# Side-chain changes in a minibinder against a thioredoxin-like protein

An isoleucine on a loop was the most distinctive residue of this site, since side chains from separate binder helices converged on it. It belongs to the target, a thioredoxin-like fold domain-containing protein from Bacteria candidate phyla, whose sequence here may be one domain of the whole.

Target sequence: MTIEVLGSGCAKCKKLHELTKAAAAELGLQTEIVYSTDIEKIITMGAISSPVLALNGKPVLVGSVPDIQTIKKLLAAHTEEKDGEEGCCSGKEICDIRCAPQNPPAGESCSCGSC

Starting minibinder, 92 residues: SNPELEAAARAAGMSEAEIDEFMLENDILDRNFYRRMSRIYRMRHFLPAVRAGDRRAARRARRTVRRIERIARYNERQTYRAIAKIMRARNQ

The two are predicted to dock like this:
Amino acid sequence: MTIEVLGSGCAKCKKLHELTKAAAAELGLQTEIVYSTDIEKIITMGAISSPVLALNGKPVLVGSVPDIQTIKKLLAAHTEEKDGEEGCCSGKEICDIRCAPQNPPAGESCSCGSC
Amino acid sequence: SNPELEAAARAAGMSEAEIDEFMLENDILDRNFYRRMSRIYRMRHFLPAVRAGDRRAARRARRTVRRIERIARYNERQTYRAIAKIMRARNQ
Repeated sequence: MTIEVLGSGCAKCKKLHELTKAAAAELGLQTEIVYSTDIEKIITMGAISSPVLALNGKPVLVGSVPDIQTIKKLLAAHTEEKDGEEGCCSGKEICDIRCAPQNPPAGESCSCGSC
Repeated sequence: SNPELEAAARAAGMSEAEIDEFMLENDILDRNFYRRMSRIYRMRHFLPAVRAGDRRAARRARRTVRRIERIARYNERQTYRAIAKIMRARNQ
């Protein structure tokens, strides 16, 4: 798992980096947290704000610095949820936006893996 | 950074650490960062799309540039609000 904090070196960027380090330590993650000031990398990831917390190259936080508990949830969820590629009718990618309860029956489609 | 806010804060006697904390508490973003981001996004996405004749991609890129510039303008408004807070404190 790759954990990156990207930003301009502003106060929010420094705070996010500190909180992410603390959250990872509290979860017992031994992953090194990469800090980068590369604006072009931020843009390549599809973000248009700073700071950015990215897990495995995917931005999970953009433009905000939440509390440490929120960061811990993001780290834990990413570690558990991602097994590699998104086989969608295997249902993985739908656990978020597509599992909003709208069309599918409560069980089948929201059993994100039902596909 | 935010040089106008920093100048006002220094005139009011705030230390660099106090200025950083104040900027964090008031959600002040780095204005130069967003101006640079807008410029880089234009160079990386808008101009190549125009050169390739991809008008749909060029329109998408232009919309994104406008979003970044809107963030920059929001930060300017927050900056003036924050400067007003500092000025009120000085006058009291």

Every structure and outcome below was computed, so the verdicts reflect predictions and not measured affinities.

That isoleucine, target I48, formed a hydrophobic patch with I39, I42 and I43 of a nearby helix. Binder F33, R36, M37, I40 and Y41 covered the patch from helix 2, while T64, R67 and I68 reached I48 from helix 3. Binder Y34 hydrogen-bonded to target S49 and the backbone of S50, and binder R44 formed a salt bridge with target E40. Elsewhere, binder L24 rested against target A11 and K12, and binder D27 paired with that lysine. All changes below were made in the binder, each time starting from the best design so far.

1. Y34T+I40N scored below the starting design. In helix 2, Y34 had hydrogen-bonded to the target's S49 and S50, and I40 had lain against target I39, E40 and I43. Threonine probably cannot match the reach of tyrosine, and asparagine puts a polar amide against hydrocarbon. The variant could not be placed reliably, and either change could have been responsible.

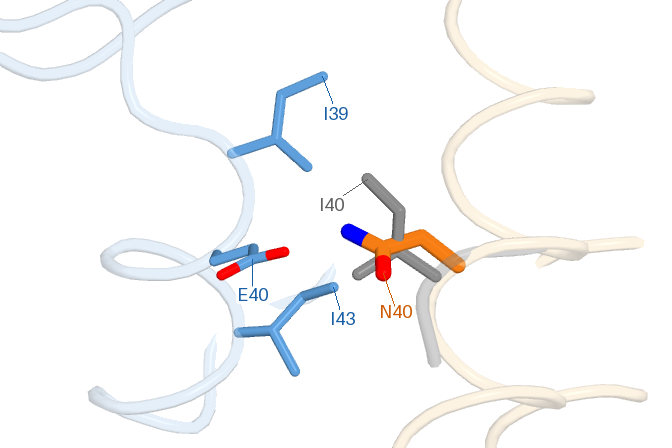
Binder I40N, with the old side chain in gray, the new one in orange, and target I39, E40 and I43 in blue. The close-ups each come from a single predicted structure, whose polar contacts are dashed; the text counts only contacts that most of the models share.

2. M14R+I40L left computed binding about the same and was not kept. Binder M14 sat in a loop without a steady target contact. Leucine at 40 preserved the hydrophobic character that had faced target I39 and I43, which may explain the tolerance, although the pose was too uncertain to show its contacts.

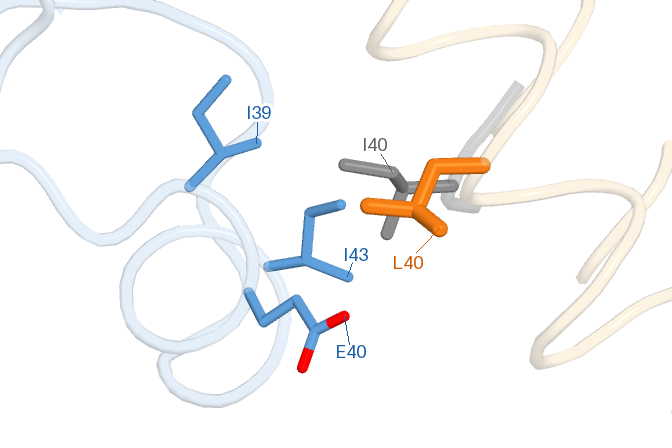
Binder I40L beside target I39, E40 and I43.

3. With D20V+I68L, computed binding went down. D20 in helix 2 had only grazed target A11, whereas I68 in helix 3 had leaned on target I48. Leucine's different branching may have fitted less well, or valine, a poor helix former, may have unsettled helix 2. No dependable pose was available to distinguish these explanations.

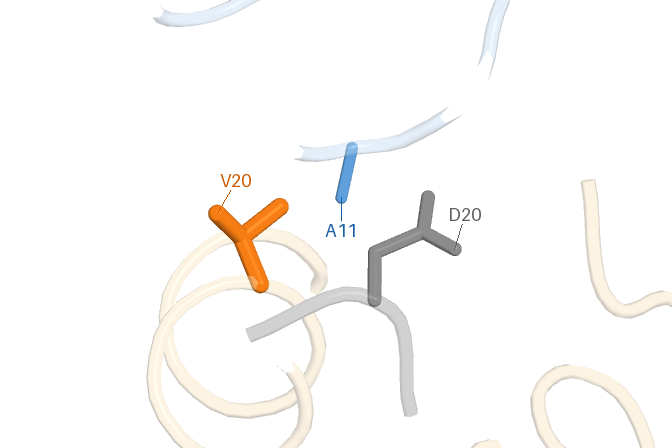
Binder D20V next to target A11.

4. F33W+R36K scored about level with the starting design, which stayed in place. Binder F33 had touched target S8, I39, I42 and S50, and the larger tryptophan kept these while reaching G7 and S49. Lysine at 36 lay along target I39 as arginine had, presumably through its similar hydrocarbon stem. The wider coverage brought no clear predicted gain.

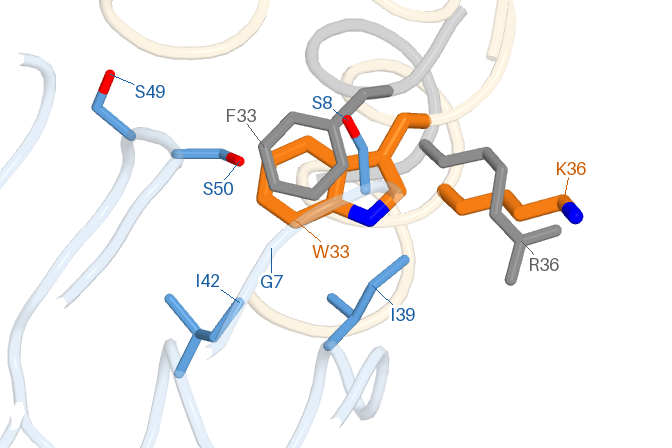
Binder F33W+R36K with target G7, S8, I39, I42, S49 and S50.

5. L24I+F33T made little difference to computed binding and was set aside. Threonine at 33 gave up the ring's contacts with target I39, I42 and S50 but hydrogen-bonded to S8. Isoleucine at 24 retained target A11 and K12 and added K15. Binder D30 also gained a hydrogen bond to target S8, and binder D20 settled against target A11. These additions may have offset the lost ring.

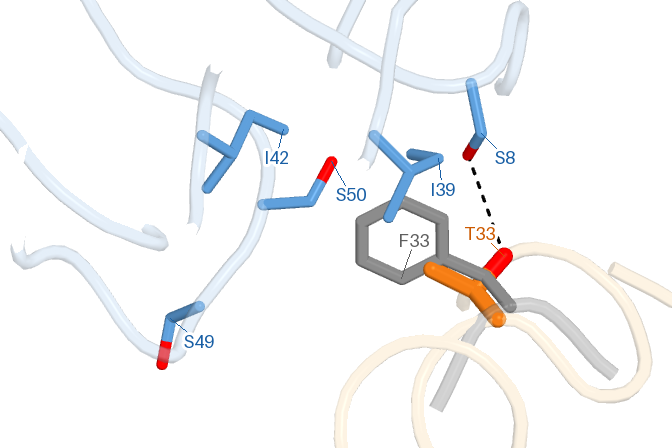
Binder F33T with target S8, I39, I42, S49 and S50.

6. F33M+M37F scored below the starting design. Binder M37 had reached among target I39, I43 and I48, one helical turn from F33. Methionine can bend around branched side chains, so a rigid ring at 37 may have been hard to accommodate. That remains an inference, because position 33 changed too and the variant had no trustworthy pose.

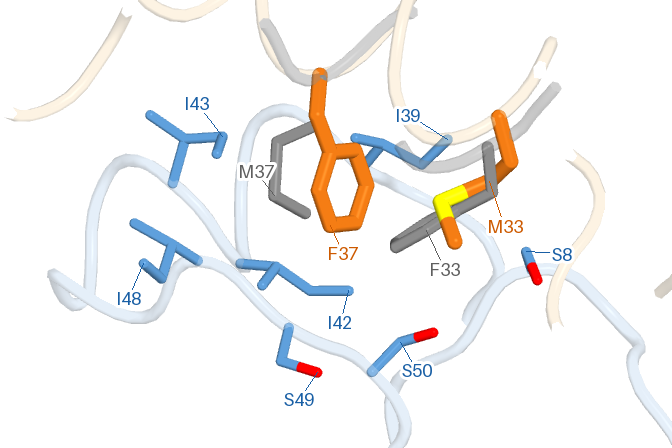
Binder F33M+M37F among target S8, I39, I42, I43, I48, S49 and S50.

7. After L24V+I71V, computed binding was essentially unchanged, and neither change was retained. Valine at 24 still met target A11 and K12 and also touched K15, suggesting that several aliphatic shapes could serve there. In helix 3, shortening I71 removed its faint contact with target I48 and S49 at no evident cost.

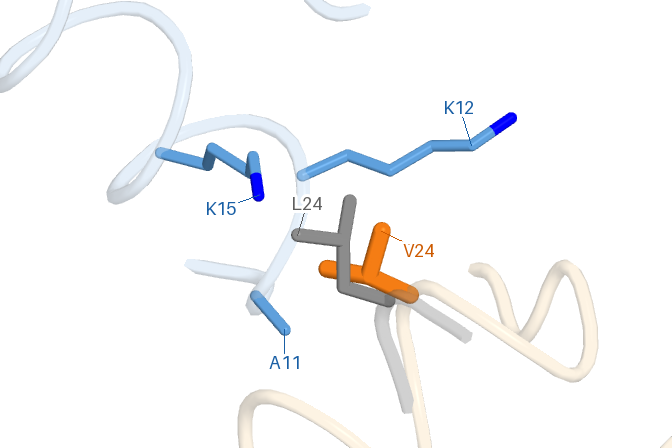
Binder L24V near target A11, K12 and K15.

8. D30L+R36N sent computed binding down. Both positions lie in helix 2, where D30 had brushed target S8 and R36 had rested on target I39. Leucine cannot hydrogen-bond to a serine hydroxyl, and asparagine lacks the long stem shared by arginine and lysine. Either could have mattered, but the new contacts could not be established.

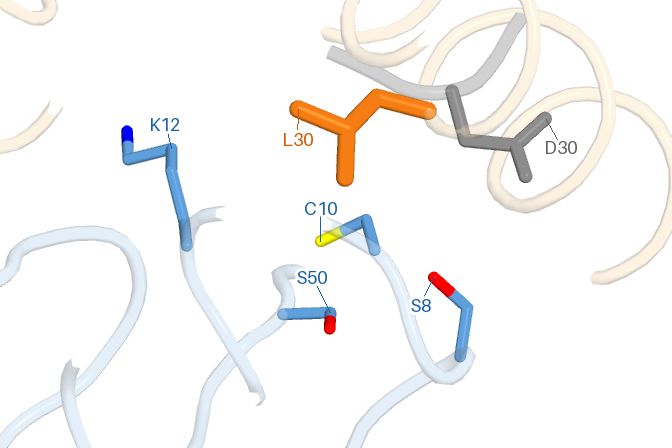
Binder D30L with target S8, C10, K12 and S50.

9. The variant L29W+Y34G scored below the starting design. Binder L29 had made only glancing contact with target K12, while Y34 had engaged the target loop at S49 and S50. Glycine removes that side chain altogether and tends to destabilize helices. This is a plausible cause, though without a reliable pose the bulky tryptophan could not be excluded.

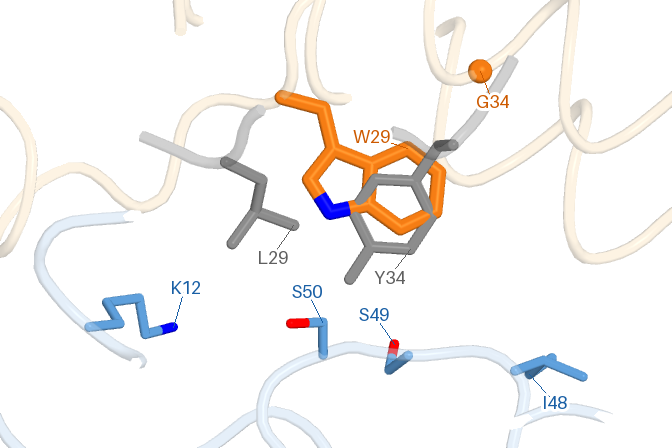
Binder L29W+Y34G with target K12, I48, S49 and S50.

10. For L24R+M37F, computed binding went down. Arginine put a positive charge at a position that had faced target K12, inviting repulsion, and phenylalanine again replaced the methionine among the target's isoleucines. The placement was uncertain. Both variants containing M37F had now scored below the start, which cast suspicion on the ring without isolating it.

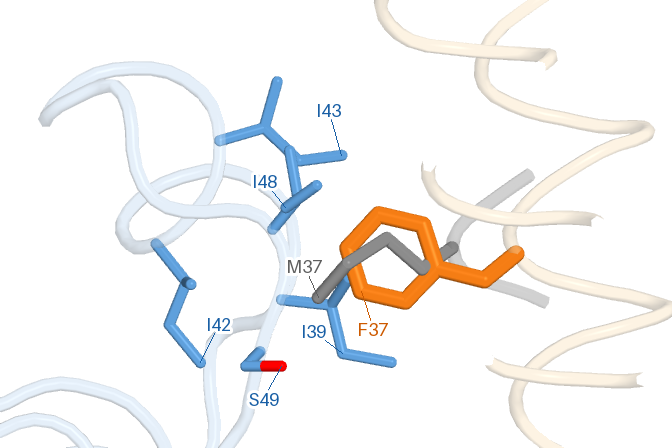
Binder M37F with target I39, I42, I43, I48 and S49.

11. Y34L+M37L scored below the starting design. Leucine suits a helix, but its side chain cannot make the hydrogen bonds that Y34 had offered target S49 and S50. At 37 it at least kept a hydrophobic group for target I39, I43 and I48. Chemistry therefore pointed toward the lost tyrosine, though the model gave no firm pose to check.

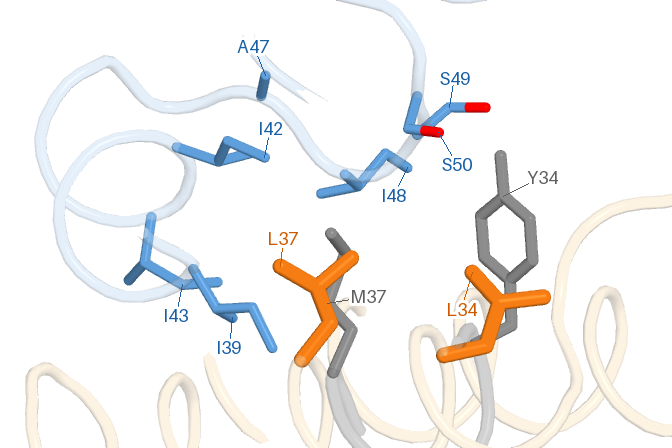
Binder Y34L+M37L with target I39, I42, I43, A47, I48, S49 and S50.

12. M37L+R67Q came out about even with the starting design and was not adopted. Both original side chains had touched target I48, and the contacts of their replacements remained unresolved. Since M37L was tolerated here with Y34 intact, Y34L became the likelier cause of the previous drop.

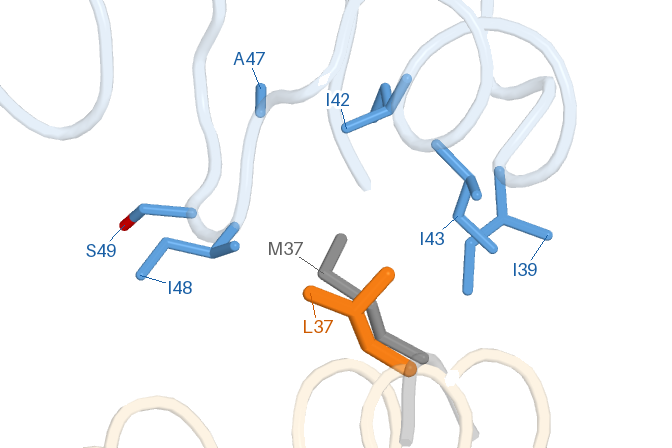
Binder M37L with target I39, I42, I43, A47, I48 and S49.

13. With M37Q+R67A, computed binding fell. Glutamine is about as long as methionine, but it would bring an amide among target I39, I43 and I48, where shedding water is poorly repaid. Alanine at 67 also removed the stem that had lain against target I48. Either loss was plausible, and no settled pose emerged.

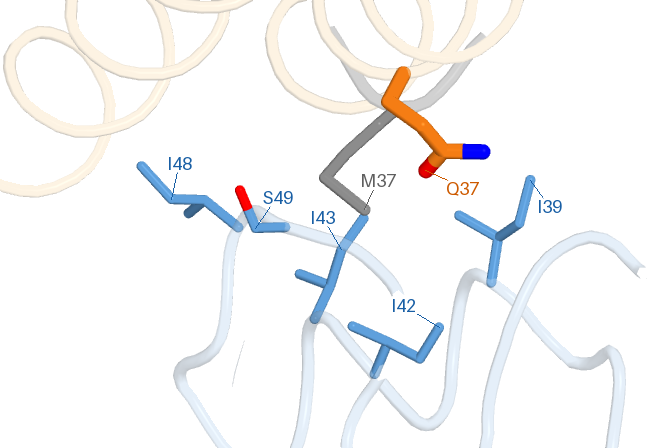
Binder M37Q with target I39, I42, I43, I48 and S49.

14. S38A+E69R scored much like the starting design and was left behind. Neither position, 38 in helix 2 or 69 in helix 3, held a steady target contact before or after. That probably explains why even a charge reversal made so little difference.

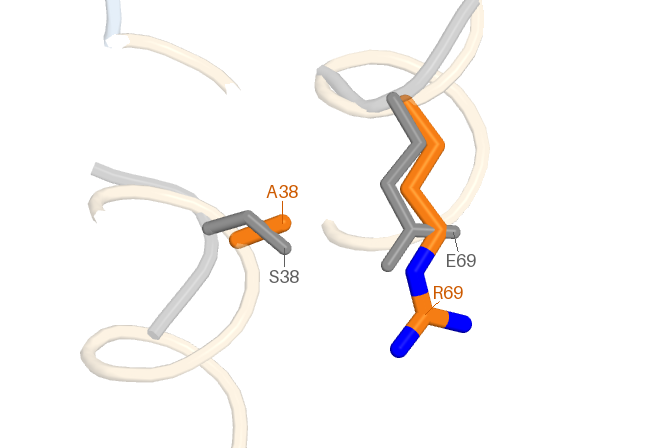
Binder S38A+E69R, with no target residue close enough to be drawn.

15. Y41F+R44K kept computed binding about where it was, so the starting design remained the best design so far. Phenylalanine at 41 still lay against target I43, suggesting that the tyrosine hydroxyl was dispensable in this pose. Lysine at 44 lost the salt bridge to target E40 and only skimmed E40 and T44, so that ion pair appeared to contribute little.

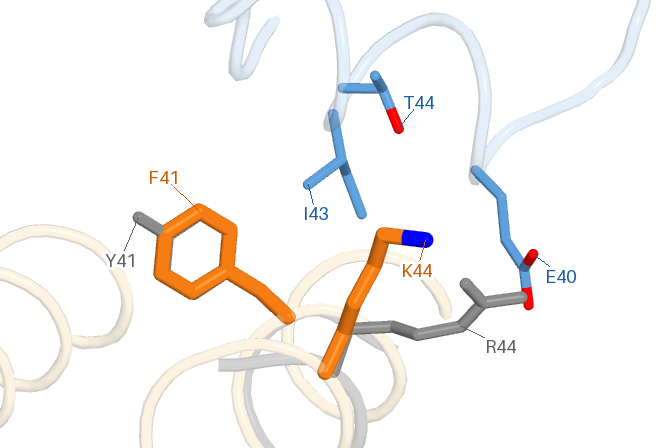
Binder Y41F+R44K beside target E40, I43 and T44.

16. L5D+I71M scored far above the starting design and became the best design so far. In helix 1, L5 had lacked a steady contact, whereas aspartate lightly touched target A11 and K12. In helix 3, methionine settled onto target I48, which I71 had only brushed. The whole pose shifted. Binder F22 met target A11, and binder N26 lay against target C10 and hydrogen-bonded to the backbone of A11. In exchange, target K12 lost its contact with binder L24 and its salt bridge with binder D27, and binder Y34 lost its hydrogen bond to target S49. The gain may have come from this reseating, and neither change could be credited alone.

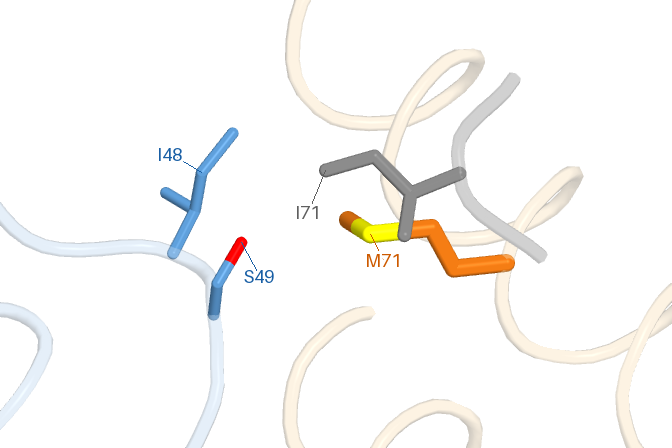
Binder I71M next to target I48 and S49.

17. Adding P3R+A8D made computed binding go up, and both changes were carried forward with L5D+I71M. In helix 1, A8 had made no steady contact, but aspartate formed a salt bridge with target K15. Binder D5 also gained one with target K12. Position 3 had no steady contact as either residue, so matching acids to the target's lysines was the likelier explanation, although replacing proline could have affected the helix.

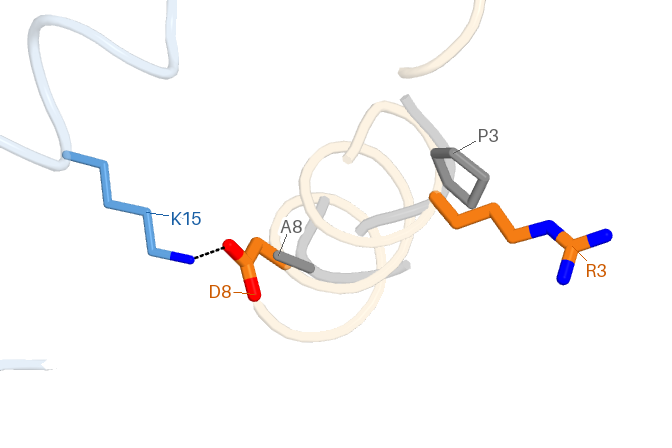
Binder P3R+A8D with target K15.

18. S1K+Y41M scored far below the best design so far and was dropped. Binder position 1 only grazed target K12 before and after. Y41 had by now spanned target I43 and I48, but methionine kept only I43. Binder M37 also lost target I42, and binder R44 traded its hydrogen bonds to target T44 and the E40 backbone for a salt bridge with E40. The ring may have braced this region, though the added positive charge near target K12 could also have hurt.

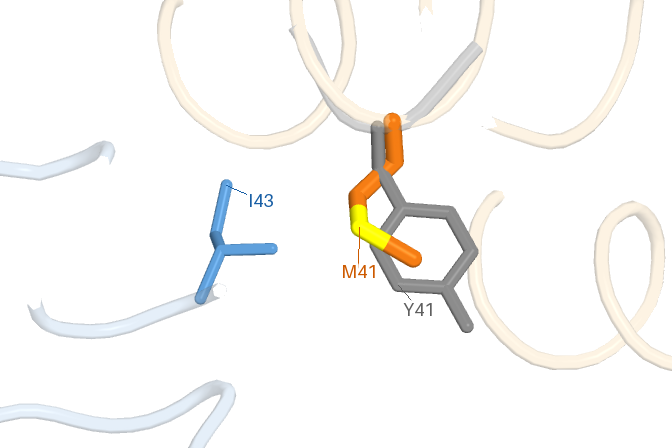
Binder Y41M beside target I43.

19. With D5E+L29F, computed binding went down sharply, and the changes were discarded. Glutamate at 5 touched target A11 and K12 but lost aspartate's salt bridge, despite having the same charge. Binder L29 had nestled against target C10, whereas phenylalanine only skimmed S8, G9 and C10. A new hydrogen bond from the backbone of binder S1 to target K12 did not compensate. One or both larger side chains probably fitted the local geometry poorly.

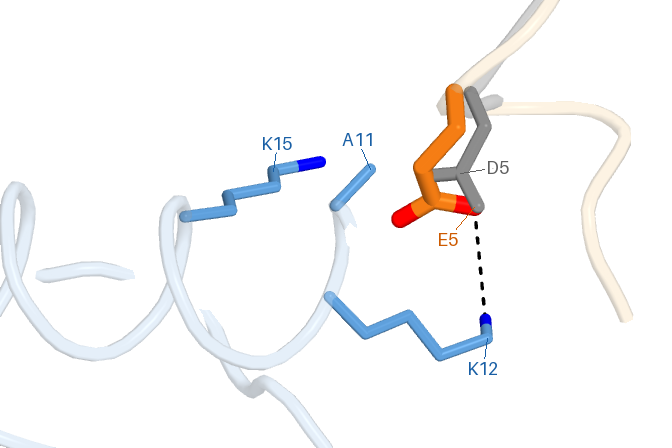
Binder D5E with target A11, K12 and K15.

The best design overall was variant 17, carrying P3R+L5D+A8D+I71M. It scored far above the start, and its interface was predicted with confidence.

Final sequence: SNREDEADARAAGMSEAEIDEFMLENDILDRNFYRRMSRIYRMRHFLPAVRAGDRRAARRARRTVRRIERMARYNERQTYRAIAKIMRARNQ

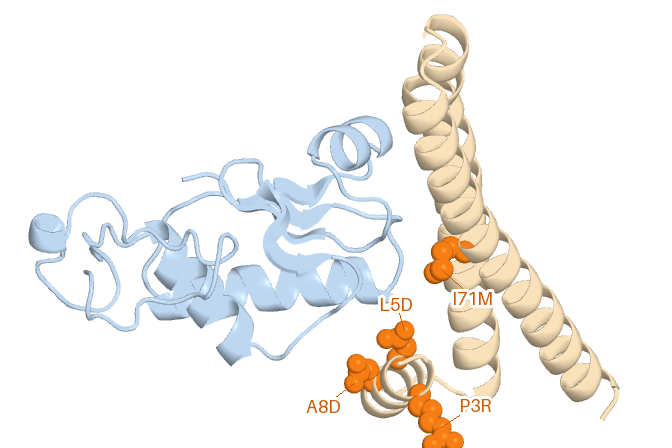
The final complex, with the target in pale blue, the binder in pale orange, and side chains that differ from the start as orange spheres.

The predictions favored a hydrophobic cover for target I39, I42, I43 and I48, supplied by binder F33, M37, I40, Y41, T64, I68 and the stem of R36. Methionine or leucine suited position 37, isoleucine or leucine suited 40, and an aromatic ring appeared preferable at 41. Position 33 was more forgiving, accepting tryptophan or threonine. Binder Y34 kept its hydrogen bond to the backbone of target S50, and every variant replacing it scored below its parent. M71 arrived with the large gain, but its contact with target I48 was not a steady feature of the final model.

Around the target's S8 to K15 stretch, the predictions favored binder aspartates at 5 and 8 for target K12 and K15. Binder N26 and D30 supplied hydrogen bonds, while F22 and L29 lay against target A11 and C10, respectively. The things to avoid were polar amides at binder 36, 37 or 40, a ring at 37, loss of the ring at 34 or 41, and larger side chains at 5 and 29. Because the changes came in pairs, each of these preferences remains an inference about predicted binding.